Engineer: What is the target, and where does the binder sit on it?

Analyst: The target is MazF from Methylococcales, the toxin of a MazE/MazF toxin-antitoxin pair. The site is mostly strands and loops, and a 79-residue helical minibinder lies against it. Every structure and binding outcome here is a computed prediction, with no experimental measurement behind it.

Engineer: The target sequence is: MVELSVADIVFVSFPFSDLSHAKLRPALVLAYAQRNDWILCQITSNSYNDDKAIRIDEADYKNGGLNVVSFVRPGKLFTANIALINKNVATLTNASHEKVISAILQMLKNGQ

The starting binder is: SEDEEALDGLHYLIVLEIINKAKRMGLSKKTAKRIIAGAVRAGDAILKNPRLSAKEKRRRLRAVQQRAYRKIRWEAANQ

Co-folded model of the target and the binder:
């Protein structure tokens, strides 16, 4: 069973993956919801020209790391049940976590 | 797109699998880091290449993984 805390980085199984080996995606744990559902934020190796994307690299981790320069996408929130969450591979520093949370909150308050 | 997101996930997955292989084979942290960094650079270049189809990117990402595995086996045999 995977133990989760806010600011952890995990790999999540995609529900629409075919038979390929590209089933797992990294995500930032934001909050517990209910019934073992967690609110997560998408992480990608490409910013997709998202001007709100937050770059993370080795300096942003308290523990562990992804080994790929990565981008947290504040507009890409989703919910996943703990059964889809496979690996806990890193934890962000408090400062980097706060930066992401601030970006998400600003989007929600402003509607953009 | 779904293809771009799937390829992004595959990139992370092959890197994780290479890390696990190097650990299982008992490579030093320095040697493992070098091999992993090379695979990351190669995978990133593949993902960014606009001339490659999604199918070709997937094929080449798997080739990166296999080359990294060969390097790991070679290093382990030379310890």
């Amino acid at each position: 069973m995977v133990e989760l805390s806010v600011a952890d980085i995990v790999f999540v199984s995609f529900p629409f993956s075919d038979l390929s080996h590209a089933k797992l995606r990294p995500a930032l744990v934001l909050a517990y919801a209910q019934r073992n559902d967690w609110i997560l934020c998408q992480i990608t190796s490409n910013s997709y020209n998202d001007d709100k994307a937050i770059r993370i690299d080795e300096a942003d981790y308290k523990n562990g790391g992804l080994n790929v320069v990565s981008f947290v996408r504040p507009g890409k929130l989703f919910t996943a049940n703990i059964a889809l969450i496979n690996k806990n591979v890193a934890t962000l520093t408090n400062a980097s976590h706060e930066k992401v949370i601030s970006a998400i909150l600003q989007m929600l308050k402003n509607g953009q | 797109s779904e293809d771009e997101e799937a390829l992004d996930g595959l990139h992370y997955l092959i890197v994780l699998e290479i890390i696990n292989k190097a650990k299982r084979m008992g490579l030093s942290k320095k040697t493992a880091k070098r091999i992993i960094a090379g695979a990351v650079r190669a995978g990133d270049a593949i993902l960014k290449n606009p001339r490659l189809s999604a199918k070709e990117k997937r094929r080449r990402l798997r080739a990166v993984q296999q080359r990294a595995y060969r390097k790991i086996r070679w290093e382990a045999a030379n310890q």

What happens with Y12K? In helix 1 of the binder, Y12 rests against target F11, P26, T44, S45, L66 and V68, and hydrogen bonds to S70 and the backbone of T44 and S45.

Analyst: The swap is predicted to impair binding severely, so the starting design remains the current lead. The variant has no reliable bound pose. A flexible, charged lysine probably cannot replace a ring that fills a partly hydrophobic pocket.

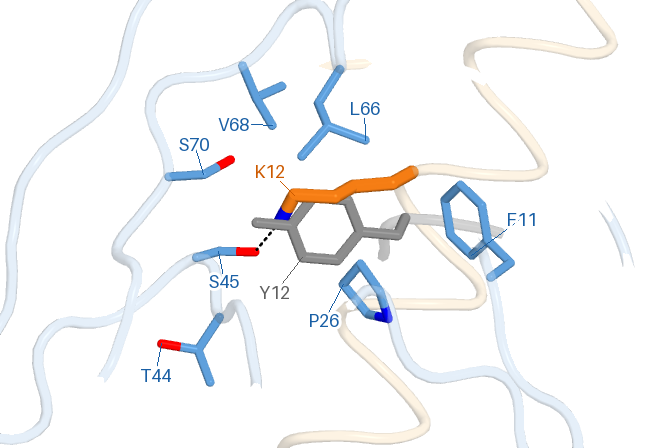
Y12K, with the old side chain in gray, the new one in orange, and target F11, P26, T44, S45, L66, V68 and S70 in blue. Only one of the repeated predictions is pictured each time, with dashes for its possible hydrogen bonds; some don't hold up in repeat predictions, and the text doesn't count them.

Engineer: What about I36T? Binder I36, in helix 2, has no consistent contact with the target.

Analyst: Binding is predicted to improve, and this variant becomes the current lead. The threonine has no consistent contact either, so the interface does not explain the gain.

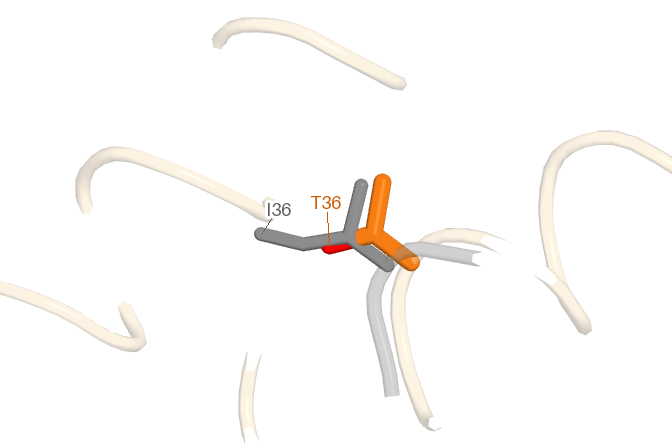
I36T, with no target residue near enough to be shown.

Engineer: Binder E5 lies against target R25 and forms a salt bridge with it. How does E5Q fare?

Analyst: It is predicted to impair binding, so E5 stays. Glutamine still touches target R25 and hydrogen bonds to both R25 and Q42, but these neutral bonds apparently cannot make up for the lost charge pair.

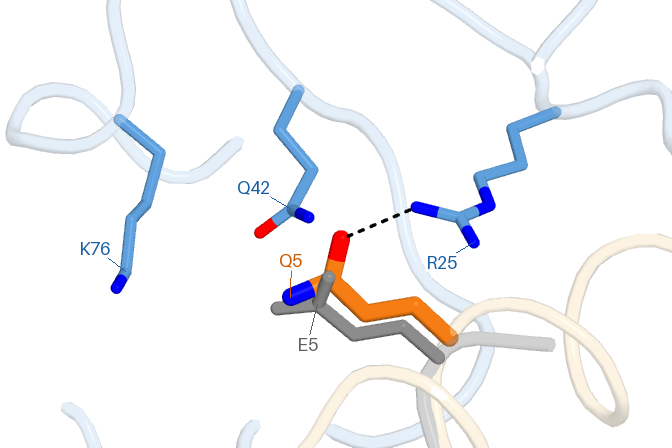
E5Q beside target R25, Q42 and K76.

Engineer: And Y12D, replacing the tyrosine that sits among target F11, P26 and V68 and bonds to S70?

Analyst: Predicted binding is greatly impaired, and the swap is dropped. No dependable pose emerges. Aspartate is likely too short to fill the pocket, and burying its charge would be costly.

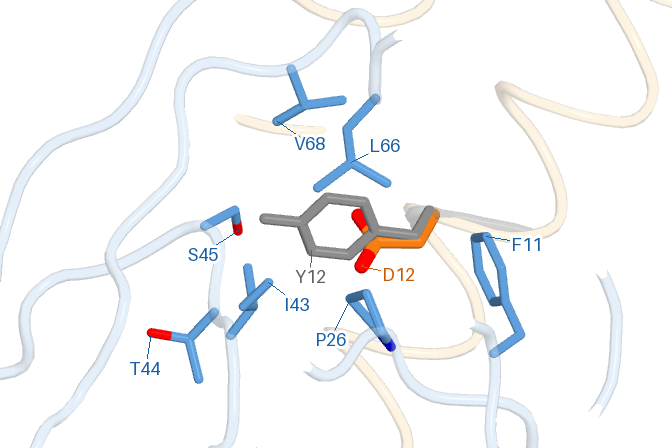
Y12D laid onto the earlier design's pose, among target residues including F11, P26, T44 and V68.

Engineer: Binder D3 makes no lasting target contact. What does D3E do?

Analyst: Predicted binding is about the same, and the current lead stands. The longer acid grazes target F16, and binder L13 picks up a contact with target L24, but neither seems to add much.

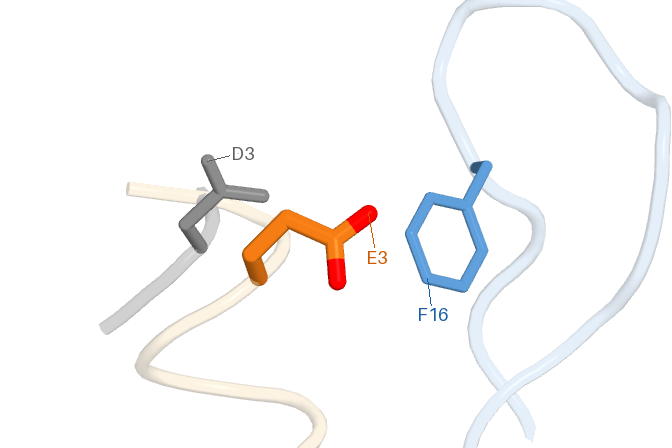
D3E near target F16.

Engineer: Binder A6 sits against that same target F16. What about A6E?

Analyst: The prediction is essentially unchanged, so A6 stays. Glutamate keeps the contact with target F16, lies along K23 and forms a salt bridge there. The cost of pulling water away from both charges may cancel the benefit.

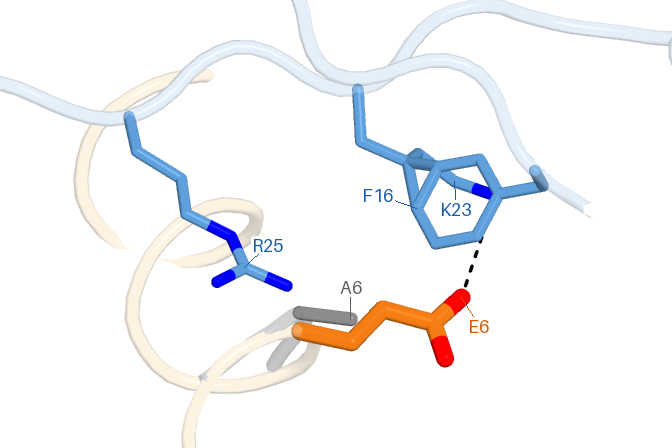
A6E with target F16, K23 and R25.

Engineer: How does E2Y compare? Binder E2 only brushes target F16 and R25.

Analyst: It is predicted to impair binding sharply and is not kept. Tyrosine settles against target F16, so the contacts do not account for the drop. Losing a negative charge near target R25, or at the start of the helix where acids tend to be stabilizing, might contribute.

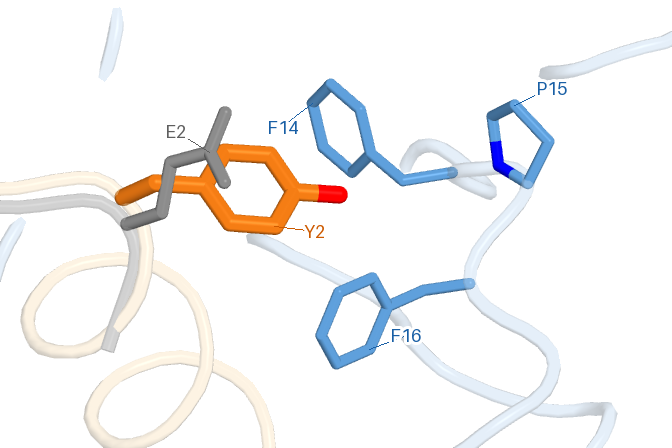
E2Y alongside target F14, P15 and F16.

Engineer: What about Y12W, at the tyrosine that hydrogen bonds to target T44, S45 and S70?

Analyst: Tryptophan is predicted to impair binding severely, and Y12 stays. The variant cannot be placed on the target with confidence. Aromatic character alone seems insufficient: the double ring is bulkier and lacks tyrosine's hydroxyl.

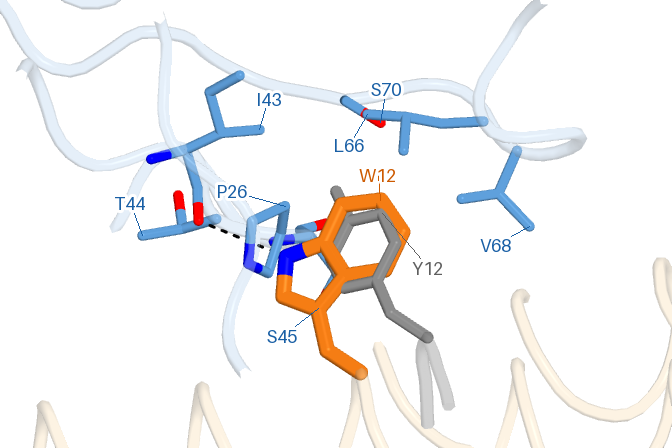
Y12W among target residues including P26, T44, S45, V68 and S70.

Engineer: Binder D8 touches target T44 and S45, hydrogen bonding to both the backbone and side chain of S45. What follows from D8T?

Analyst: A large loss of predicted binding, so D8 is retained. There is no trustworthy pose to inspect. Threonine's lone hydroxyl probably cannot reproduce the carboxylate's hydrogen bonds, and its branched shape is less suited to a helix.

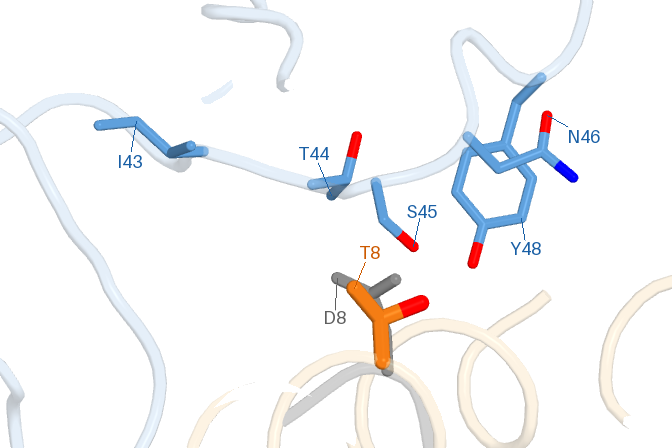
D8T superimposed on the earlier design's pose, with target I43, T44, S45, N46 and Y48.

Engineer: And H11F? Binder H11 makes only glancing contact with target S45 and V68.

Analyst: This swap is predicted to improve binding and joins I36T in the current lead. The new phenylalanine packs against both target residues. Its nonpolar ring likely suits the valine surface better than polar histidine does.

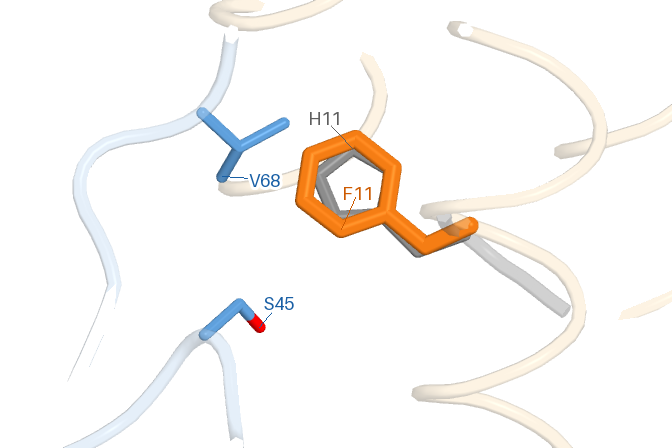
H11F next to target S45 and V68.

Engineer: Binder L16 nestles against target F11, K87 and V89. How does L16E do?

Analyst: It is predicted to impair binding, so leucine stays. Glutamate forms a salt bridge with target K87, and binder R62 gains a hydrogen bond to target H21, but the leucine's packing disappears. Covering this hydrophobic patch appears to be worth more than those polar contacts.

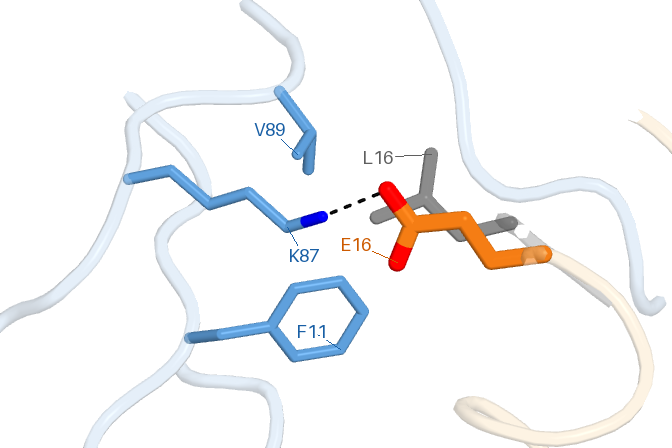
L16E facing target F11, K87 and V89.

Engineer: What does Y12I do to binding, given the tyrosine's mix of packing and hydrogen bonds around target F11, T44, S45 and S70?

Analyst: It is predicted to impair binding greatly and is set aside. Isoleucine still touches target P26, T44, S45, L66 and V68, but loses target F11 and the hydrogen bonds. Nearby contacts shift too: binder E2, E5 and A6 lose packing, while E5 bonds to target Q42 and binder L13 meets target F11 and K87. Together with the lysine, aspartate and tryptophan variants, this suggests the pocket needs tyrosine's particular shape and hydrogen bonding.

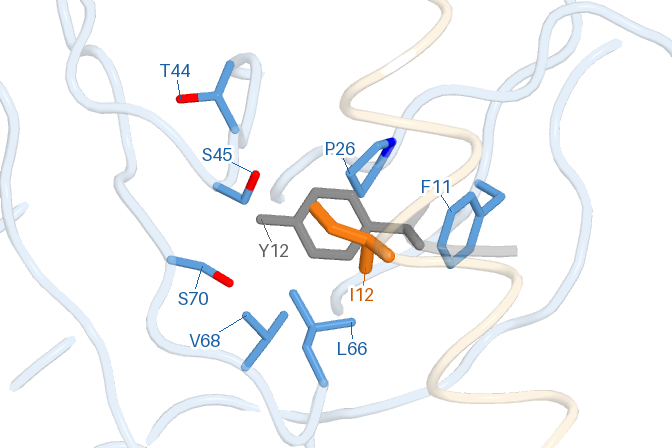
Y12I surrounded by target F11, P26, T44, S45, L66, V68 and S70.

Engineer: In the current lead, binder A6 touches both target F16 and K23. What does A6E do in this background?

Analyst: Predicted binding again hardly moves, and alanine remains. The salt bridge to target K23 forms, but binder positions 2 and 6 both stop packing against target F16, which may offset it.

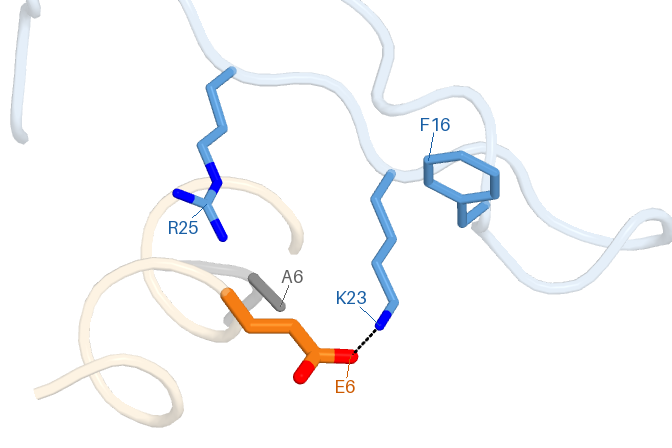
A6E in the H11F/I36T background, with target F16, K23 and R25.

Engineer: Binder G9 just skims target L24 and R25. What about G9I?

Analyst: Isoleucine is predicted to impair binding, so glycine is kept. The new side chain contacts target K23 and R25, and binder E4 engages target Y48, while binder E2 loses target F16. The added bulk may nudge the helix out of its preferred position.

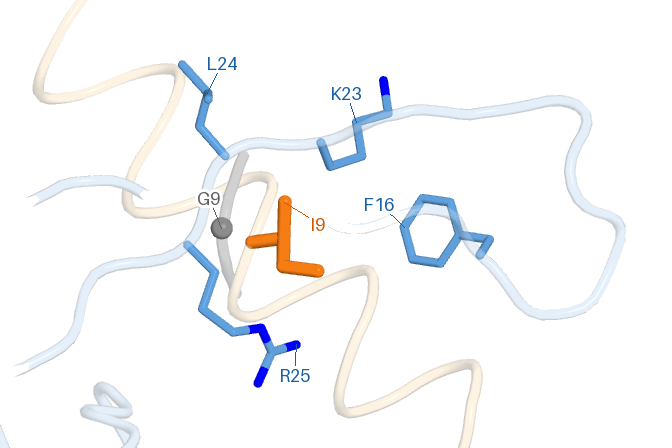
G9I near target F16, K23, L24 and R25.

Engineer: In helix 2, binder V40 leans on target V68. How does V40I turn out?

Analyst: Modelled binding is impaired, and the current lead holds. Isoleucine still meets target V68, but binder E2 and A6 lose their packing against target F16. An extra carbon in a snug spot could be enough to tilt the binder.

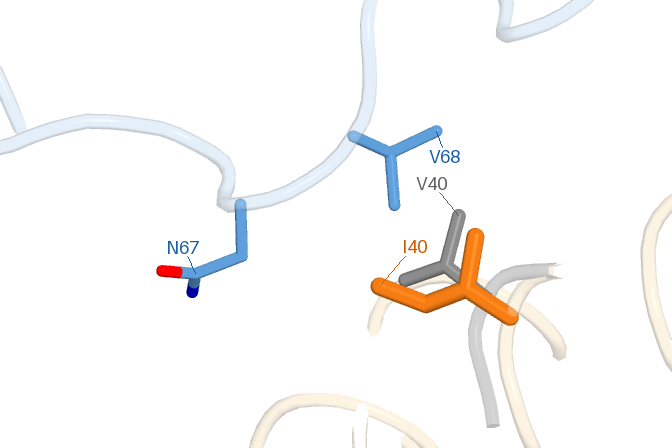
V40I beside target N67 and V68.

Engineer: And I19F, where binder I19 lies against target N67?

Analyst: It is predicted to improve binding, making H11F/I19F/I36T the current lead. Phenylalanine keeps the contact with target N67, which now also receives a hydrogen bond from binder K33 and packing from binder T36. The ring may help both helices settle around that loop.

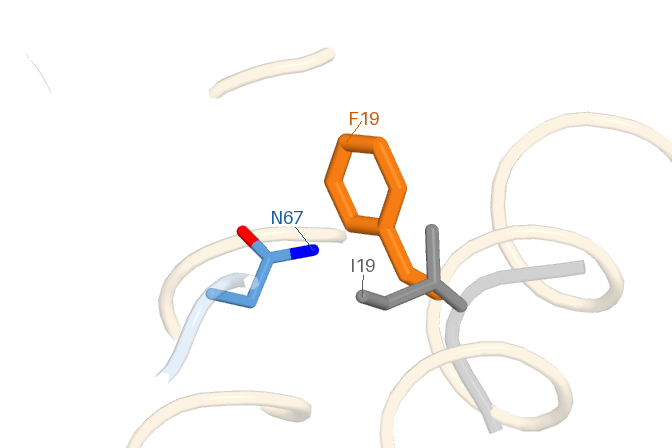
I19F with target N67.

Engineer: Binder E2 now rests on target F16 and hydrogen bonds to the backbone and side chain of target S17. What does E2D change?

Analyst: Binding is predicted to stay about level, so E2 remains. Aspartate only grazes target F16 and R25, which suggests the S17 bonds contribute little. Considering E2Y as well, negative charge or modest size may matter more here than any particular contact.

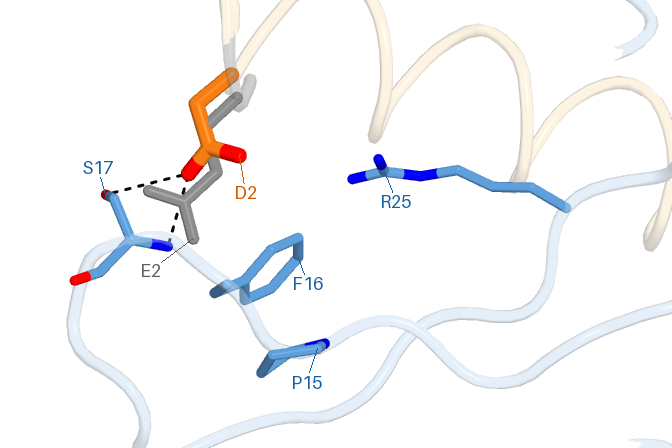
E2D near target P15, F16, S17 and R25.

Engineer: Binder K33 forms a salt bridge with target E58 and a hydrogen bond with target N67. What about K33L?

Analyst: That swap is predicted to impair binding heavily, and lysine stays. Leucine scarcely reaches target N67 and can form neither polar interaction, which likely explains the loss.

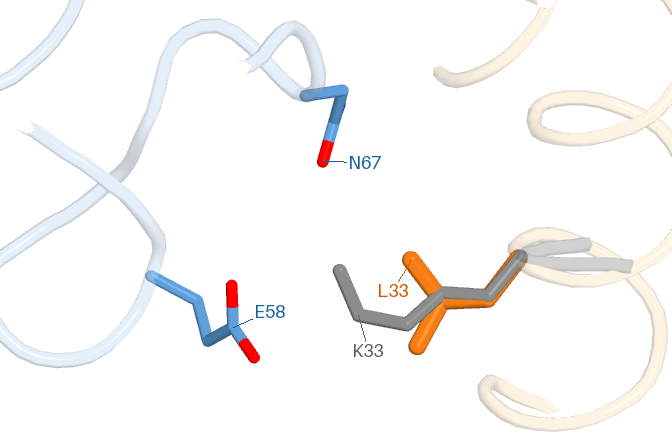
K33L with target E58 and N67.

Engineer: Which design comes out best overall?

Analyst: H11F/I19F/I36T, which is predicted to bind far better than the start and has a confidently modelled interface. Its sequence is: SEDEEALDGLFYLIVLEIFNKAKRMGLSKKTAKRITAGAVRAGDAILKNPRLSAKEKRRRLRAVQQRAYRKIRWEAANQ

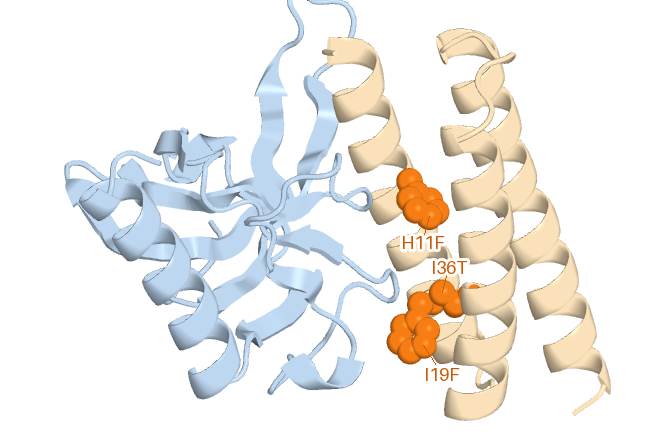
The whole final complex, with the target in pale blue, the binder in pale orange and the side chains that differ from the start as orange spheres.

Engineer: So what does this target want from a binder?

Analyst: The predictions favor a helix anchored by tyrosine at 12, in the pocket around target P26, T44 and S70, and by aspartate at 8, bonded to target S45. Around these they favor nonpolar side chains: phenylalanine at 11 against target S45 and V68, leucine at 16 on target F11 and V89, and phenylalanine at 19 beside target N67. They also favor glutamate at 5 paired with target R25, lysine at 33 paired with target E58, an acid at 2, and threonine over isoleucine at 36.

On the binder, they argue against replacing Y12 or D8, removing those charge pairs, putting an acid at 16, or adding bulk at 2, 9 or 40. A new salt bridge is not enough in itself: those from positions 6 and 16 bring no predicted gain in binding.